The target was Holliday junction resolvase.

Target sequence: MIDDKSPPGSYAEALKKPKQSKNVMRGRNNRRRGGNFERELVKDFEAYGLRCEKVPLSGATTYAKGDLDLYPGFDPDLVYKGEAKRKKSLPKFLTENLEGNDFLALREDRGKTLIVITLERFAELCQ

Starting binder sequence: MTEREELIEKYKRIVKNLEGQAKLDKDKVKELEAAGENPDALEFFKRMYRKTLRMLKKAKKILKELEAQ

Modelled complex:
Amino acid sequence: MIDDKSPPGSYAEALKKPKQSKNVMRGRNNRRRGGNFERELVKDFEAYGLRCEKVPLSGATTYAKGDLDLYPGFDPDLVYKGEAKRKKSLPKFLTENLEGNDFLALREDRGKTLIVITLERFAELCQ
Amino acid sequence: MTEREELIEKYKRIVKNLEGQAKLDKDKVKELEAAGENPDALEFFKRMYRKTLRMLKKAKKILKELEAQ
Repeated sequence: MIDDKSPPGSYAEALKKPKQSKNVMRGRNNRRRGGNFERELVKDFEAYGLRCEKVPLSGATTYAKGDLDLYPGFDPDLVYKGEAKRKKSLPKFLTENLEGNDFLALREDRGKTLIVITLERFAELCQ
Repeated sequence: MTEREELIEKYKRIVKNLEGQAKLDKDKVKELEAAGENPDALEFFKRMYRKTLRMLKKAKKILKELEAQ
């Protein structure tokens, strides 16, 4: 199903996702915020037409890598494992250098090159 | 092109892609049911088919709403 956050502008901003009641959220923000974000990510990928699932919390799979399985193609063996983290704010280095660009490429001197892109741009590439 | 027209074209593409994915999922489920040899793969494609149909229903609803504005 298409997520109500897909279109920029008035449609996406006019729709508000339900959250737990204010009383329940007070003492559990960080754990609840992480679980809600994972569900939001699944809905966001699905809105772009990409099949995605939360990794189930079971004894055998609870410690598997990643919080999410993304299936960008038809092949069942082609799965991208995703980790979801939500912060109140991100380092300015990431947000400032990504703003105005389609991607940010970064590397430690002895590391692999990483690519930072928005979910929208990533989903477009998958299609 | 207007923002509304861009959204309509975007959702038309999403609907078309999901319709194709649903057909492939359905055909794969039929193949695996006939073979009867791989229950894990069968369960996976059944799950994907149900998910794709849900996603398709929602995308079609949004497209219809955009076209009616």

Every structure and outcome we will discuss came from comparing computer predictions, and none was measured.

The first step tried leucine 18 to phenylalanine in the binder, and predicted binding dropped. Leu18, on the first helix, had rested against the target's Gly49. An aromatic ring may have been too bulky for such a close approach to the backbone, but the variant could not be placed reliably on the target, so that remained a guess. The starting design stayed as the parent sequence, the best so far and the basis for the next change.

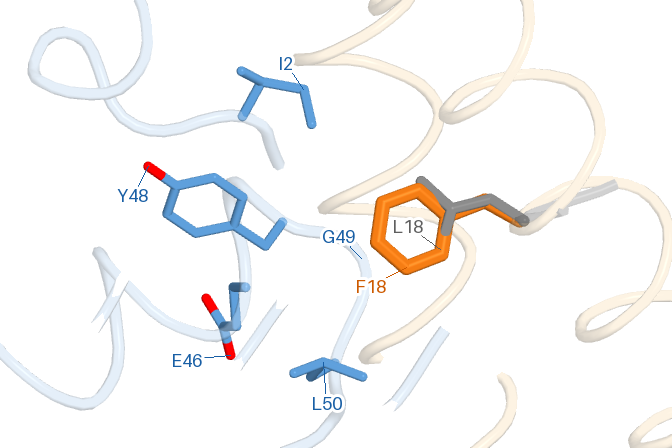
Leucine 18 to phenylalanine is overlaid on the parent's pose near the target's Tyr48, Gly49 and Leu50, with the old side chain gray, the new one orange and target residues blue. Throughout, dashed lines are the polar contacts of just the one model drawn; the description keeps to bonds found in a majority of the models.

Next we evaluated aspartate 25 to lysine with arginine 54 to tyrosine, which hurt modelled binding. Both original residues had formed salt bridges, Asp25 with the target's Arg51 and Arg54 with its Glu46. One change put a positive charge opposite another, and the other removed a charge. Either could have been responsible, and no trustworthy pose emerged to separate them.

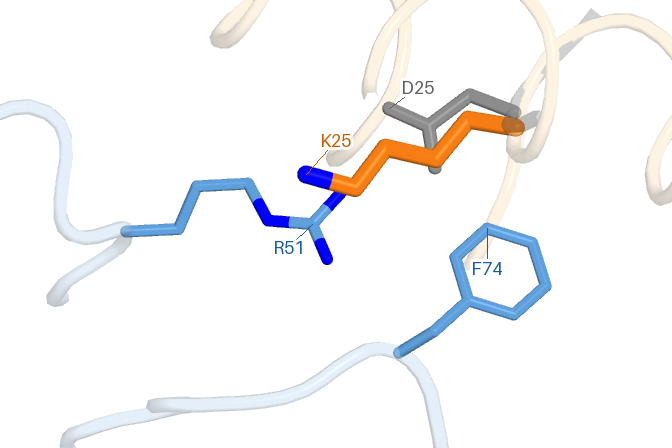
Aspartate 25 to lysine is overlaid on the parent's pose beside the target's Arg51 and Phe74.

With arginine 47 to tryptophan and methionine 55 to histidine, the model expected a weaker binder than the parent sequence. On the second helix, Arg47 had paired with the target's Glu53, while Met55 lay across its Glu46, Gly49, Leu50 and Arg51. The pose was again uncertain, but stiff rings were plausibly poor substitutes for a charged partner and a flexible, greasy chain.

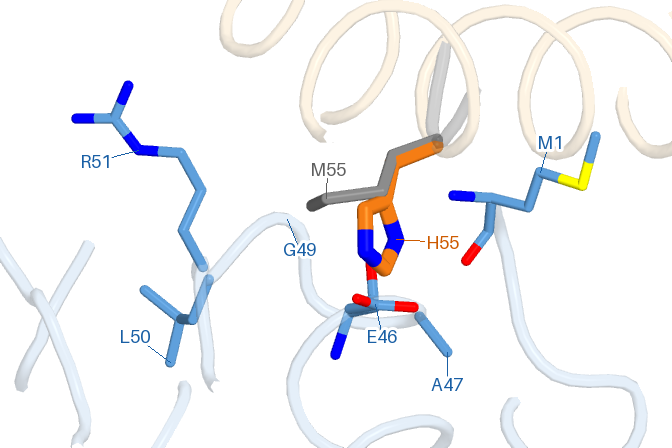
Methionine 55 to histidine is overlaid on the parent's pose near the target's Glu46, Gly49, Leu50 and Arg51.

We then tried asparagine 17 to tyrosine with phenylalanine 45 to arginine, and binding rose in the model. Asn17 had lacked a steady partner, whereas Tyr17 hydrogen-bonded to the backbone of the target's Phe74 and leaned on Phe74 and Gln127. Arg45 kept the old contact with the target's Pro76 and added a salt bridge to Asp75. The binder also shifted, so this step alone could not tell us which change mattered. Both entered the parent sequence.

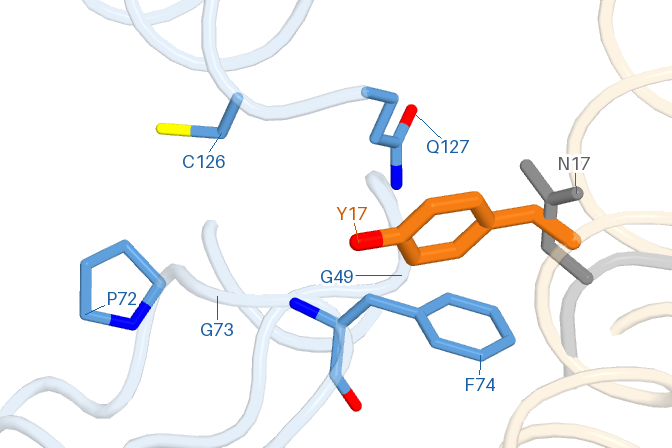
Asparagine 17 to tyrosine is shown near the target's Gly73, Phe74 and Gln127.

Tyrosine 17 to asparagine, together with glutamine 21 to asparagine, neither helped nor hurt predicted binding. Asn17 still touched the target's Phe74 but lacked the tyrosine's hydrogen bond. The shorter Asn21 gave up glutamine's bonds to the backbone of the target's Gly73 and Phe74, lying against Arg51 and Phe74 instead. Those bonds seemed collectively dispensable, and the parent sequence was kept.

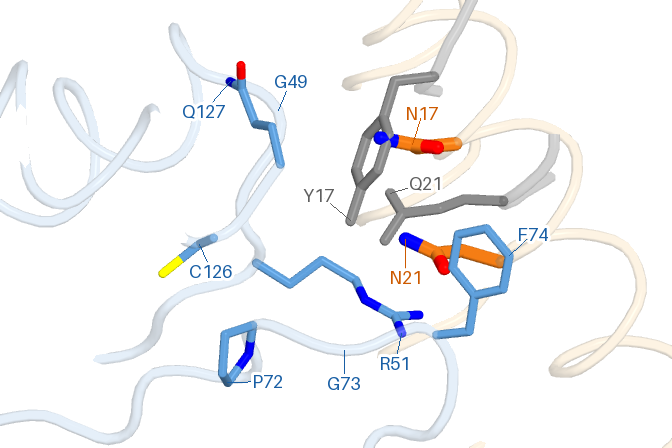
Tyrosine 17 to asparagine and glutamine 21 to asparagine are shown near the target's Arg51, Gly73, Phe74 and Gln127.

By the model's reckoning, the lysine 10 to methionine variant was about as good a binder as the parent sequence. Both side chains lay against the target's Tyr48, suggesting that lysine's hydrocarbon stem mattered more here than its charge. New links from the binder's Arg13 to Gln127 and Arg45 to Asp77 brought no clear gain, and Lys10 stayed.

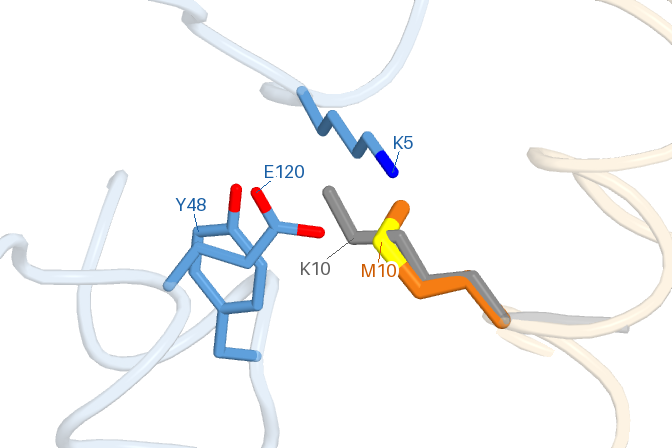
Lysine 10 to methionine is shown by the target's Tyr48, with the old binder overlaid on the new pose.

The next step tried tyrosine 11 to phenylalanine with phenylalanine 44 to proline, and computed binding fell. Tyr11 had only grazed the target's Ala47, but Phe44 had sat against its Tyr71 and Pro76. Neither replacement held a steady contact, and the binder moved, losing the salt bridge from its Arg45 to Asp75. Proline, which removes the ring and tends to disrupt helices, was the likelier cause, though it was not tested alone.

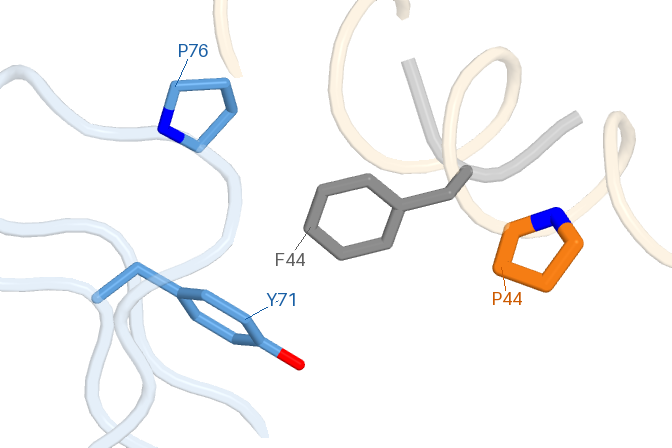
Phenylalanine 44 to proline is shown beside the target's Tyr71 and Pro76.

We evaluated glutamate 3 to aspartate, which left predicted binding essentially unchanged. Neither acid, near the start of the first helix, had a lasting contact with the target. The binder's Lys51 regained an earlier salt bridge to Glu46 without evident benefit, and the change was not kept.

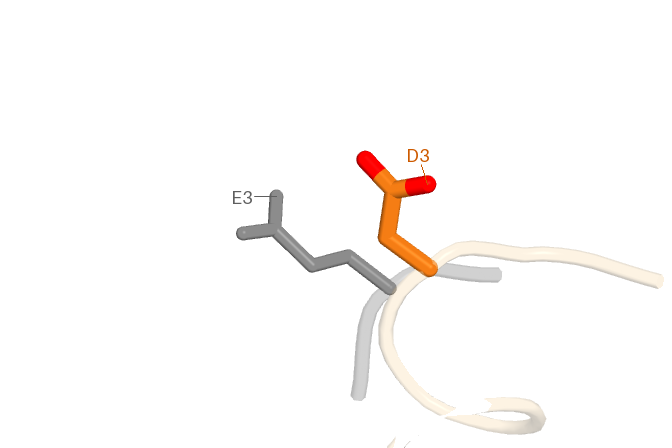
Glutamate 3 to aspartate is shown with no target residue close enough to draw.

Tyrosine 17 to asparagine, this time alone, gave what the model judged a stronger binder than the parent sequence. Asn17 merely brushed the target's Phe74, but the binder's Gln21 traded its bond to the Gly73 backbone for one to Arg51, and its Lys51 switched from Glu53 to Glu46. Perhaps the tyrosine, despite its own contacts, had kept other residues from better partners.

This became the parent sequence. It differed from the start only by Arg45, which therefore earned the credit for the earlier gain. It also suggested that shortening Gln21 had cancelled the benefit when the two asparagines came together.

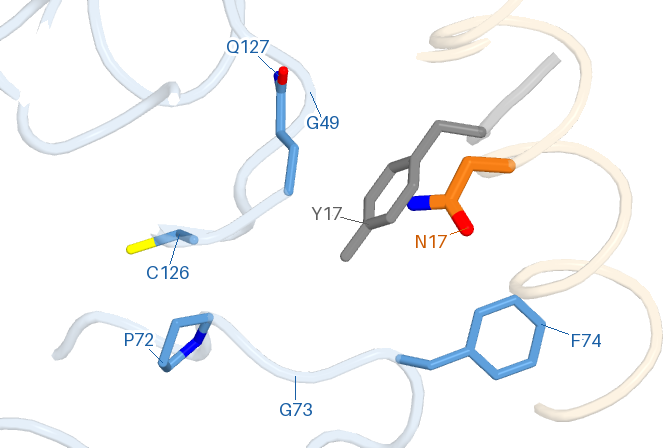
Tyrosine 17 to asparagine is shown near the target's Gly73, Phe74 and Gln127.

We tried phenylalanine 44 to histidine with arginine 47 to histidine, and predicted binding dropped sharply. His44 left the target's Tyr71 and Pro76 for Ala12 and a hydrogen bond to Glu53. His47 offered Glu53 only a hydrogen bond where arginine had made a salt bridge. The binder shifted and lost its contacts with Asp75. Small, largely uncharged polar rings apparently could not replace this combination of hydrophobic surface and charge.

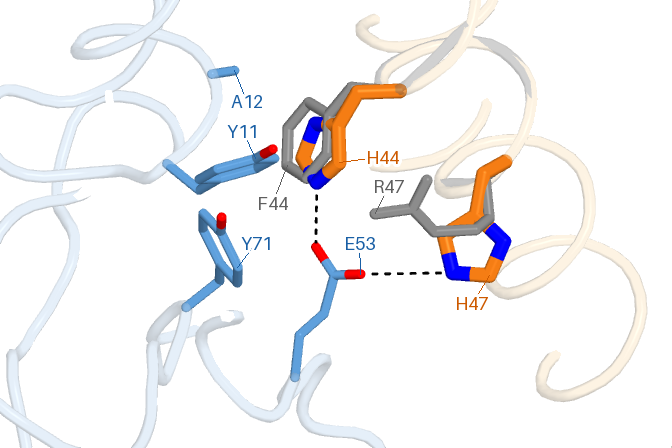
Phenylalanine 44 to histidine and arginine 47 to histidine are shown near the target's Ala12, Glu53 and Tyr71, with the old binder overlaid on the new pose.

Leucine 7 to glutamine did little either way for modelled binding. This position on the first helix had no steady target contact before or after, which probably explained its tolerance of a polar residue. The parent sequence kept Leu7.

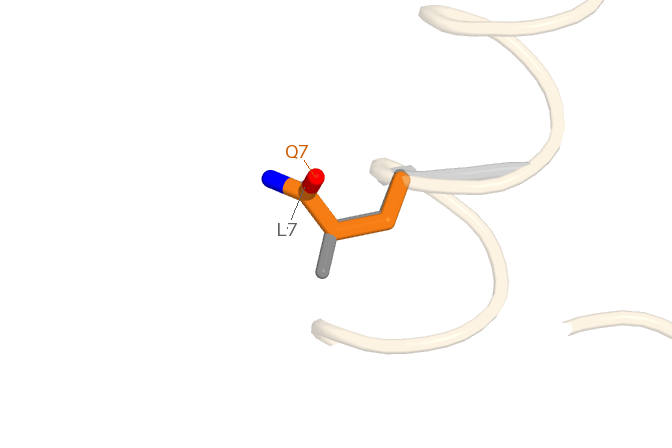
Leucine 7 to glutamine is shown with the old binder overlaid on the new pose and no target residue close enough to draw.

The variant with leucine 24 to asparagine and arginine 45 to tyrosine was predicted to bind more strongly than the parent sequence. Leu24 had simply rested on the target's Phe74 and Asp75; Asn24 kept the Phe74 contact and hydrogen-bonded to Asp75. Tyr45 replaced the salt bridge to Asp75 with a hydrogen bond while still covering Pro76. With the pose adjusted, this loop appeared well served by side chains that combined packing with a hydrogen-bond donor. Both changes were carried forward, their separate shares unknown.

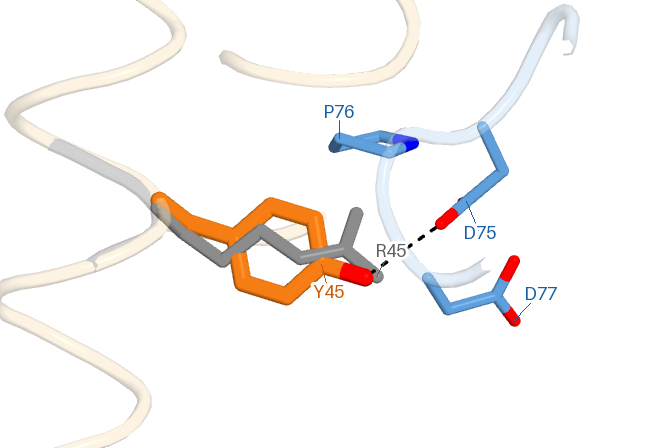
Arginine 45 to tyrosine is shown by the target's Asp75, Pro76 and Asp77, with the old binder overlaid on the new pose.

We tried lysine 10 to leucine with phenylalanine 44 to methionine, and binding fell steeply in the model. Leu10 lost touch with the target's Tyr48, and Met44 with its Tyr71 and Pro76. As the binder moved, its Asn24 also let go of Asp75. Hydrophobic character alone seemed insufficient, with reach or shape probably needed at one or both positions.

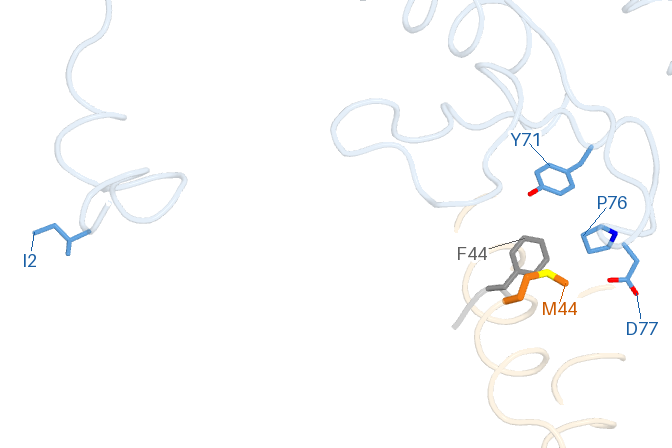
Phenylalanine 44 to methionine is shown near the target's Tyr71, Pro76 and Asp77.

We then evaluated tyrosine 45 to serine, which hurt predicted binding. Serine kept a hydroxyl but held neither the hydrogen bond to the target's Asp75 nor the contact with Pro76, and the pose shifted. Tyrosine's ring evidently served both to cover the proline and to carry the hydroxyl within reach.

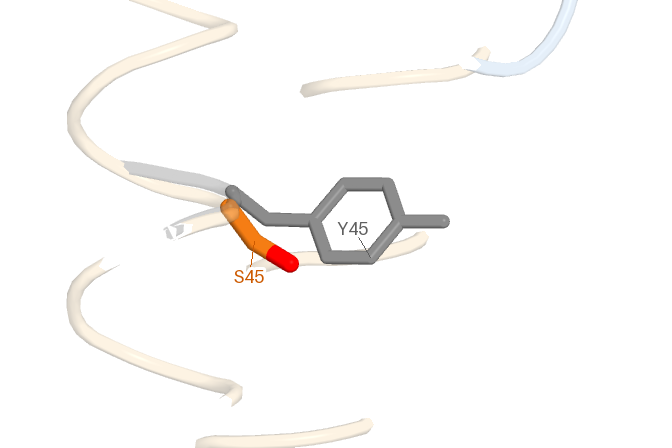
Tyrosine 45 to serine is shown with the old binder overlaid on the new pose and no target residue close enough to draw.

With asparagine 24 to phenylalanine and methionine 48 to isoleucine, the model rated the binder about level with the parent sequence. Phe24 gave up the hydrogen bond to the target's Asp75 but spread over Phe74, Asp75 and Pro76. Ile48 kept methionine's contacts with Tyr71 and Pro76 and also reached Arg51, while the binder's Gln21 lost its bond to that arginine. Added packing may have offset the lost hydrogen bonds in this shifted pose. Neither change was adopted.

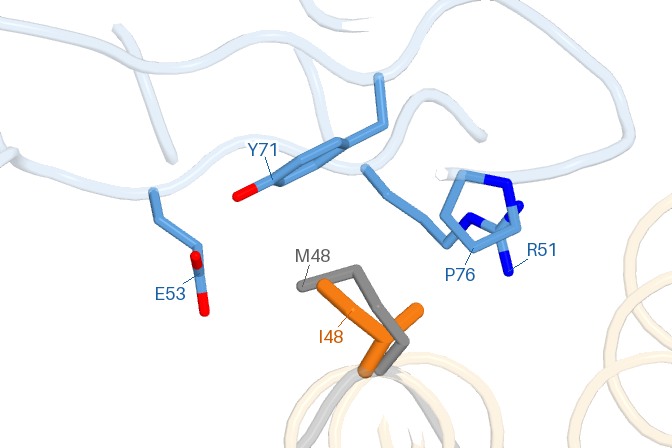
Methionine 48 to isoleucine is shown among the target's Arg51, Glu53, Tyr71 and Pro76, with the old binder overlaid on the new pose.

We tried leucine 18 to phenylalanine again, now with methionine 48 to leucine, and predicted binding dropped a long way. Leu18 had by now only skimmed the target's Gly49, while Met48 lay on Tyr71 and Pro76. The variant had no dependable pose to interpret. Phe18 was suspect, having fared poorly alone, but Leu48 could not be cleared.

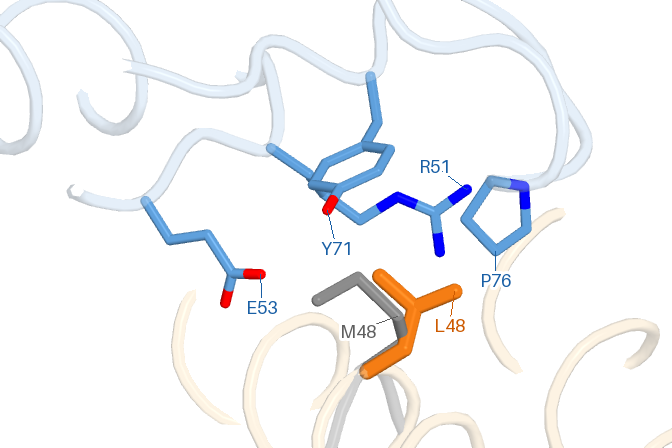
Methionine 48 to leucine is overlaid on the parent's pose among the target's Arg51, Glu53, Tyr71 and Pro76.

Aspartate 25 to glutamate badly hurt modelled binding. The charge was the same, and the salt bridge to the target's Arg51 survived. Yet the binder shifted: its Asn24 exchanged packing on Phe74 and the bond to Asp75 for a backbone bond to Phe74, and its Phe44 came off Pro76. A new salt bridge from the binder's Lys28 to Asp77 did not compensate. One extra methylene had apparently upset the spacing across the interface.

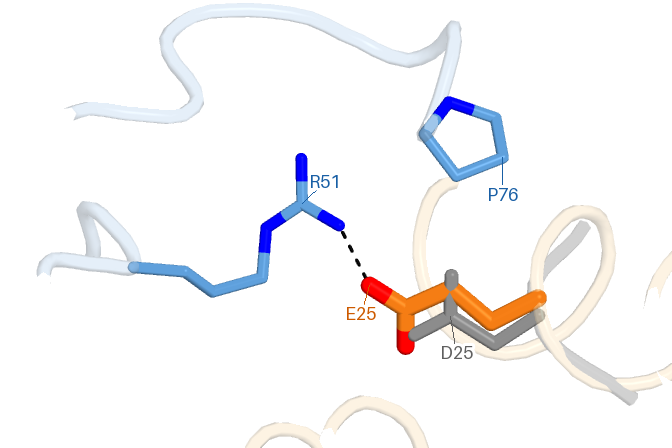
Aspartate 25 to glutamate is shown by the target's Arg51 and Pro76, with the old binder overlaid on the new pose.

For phenylalanine 44 to tryptophan with arginine 54 to lysine, the prediction was a weaker binder than the parent sequence. Trp44 still lay against the target's Tyr71 and Pro76, but Lys54 did not maintain arginine's salt bridge to Glu46, and the binder's Asn24 lost its bond to Asp75. The shorter reach of lysine, the larger ring, or both could have been responsible.

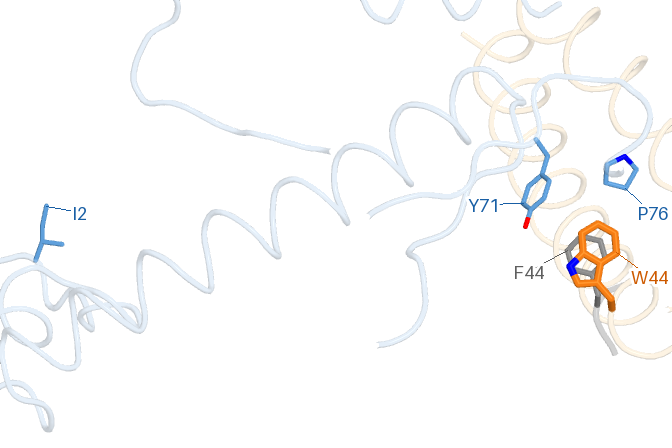
Phenylalanine 44 to tryptophan is shown near the target's Ile2, Tyr71 and Pro76.

The best design overall therefore differed from the start by just leucine 24 to asparagine and phenylalanine 45 to tyrosine. It was predicted to bind far better than the starting design, with a confidently modelled interface.

Final binder sequence: MTEREELIEKYKRIVKNLEGQAKNDKDKVKELEAAGENPDALEFYKRMYRKTLRMLKKAKKILKELEAQ

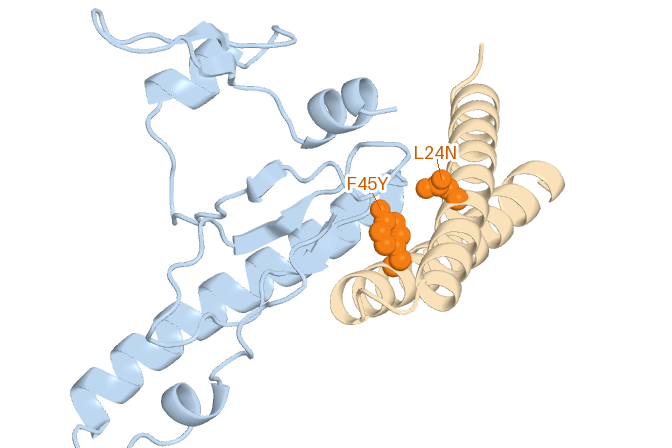
The whole final complex is shown with the target pale blue, the binder pale orange and the side chains that differ from the start as orange spheres.

So what did this target want? At its loop from Phe74 to Pro76, the predictions favored packing combined with a polar partner for Asp75. Binder position 45 did well with a long side chain that supplied both, arginine or tyrosine, and poorly with serine. Asn24 complemented the tyrosine, although phenylalanine there was tolerated alongside Ile48. Phe44 and Met48 covered the target's Tyr71 and Pro76, and every variant replacing Phe44 fared worse, though each carried a second change.

Around the target's Arg51, the predictions favored the short acid Asp25, with hydrogen bonds from the binder's Gln21 and Thr52. The target's Glu53 was met by Arg47, and its Glu46 by Lys51 and Arg54. The binder's Met55 lay over the stretch from Glu46 to Arg51, while Lys10 and Ile14 covered the target's Tyr48. The predictions argued against bulky rings at binder positions 17 and 18, against lengthening or reversing the acid at 25, and, less directly, against replacing Arg47 or Arg54. They favored keeping each side chain at the length that let its neighbors hold their contacts too.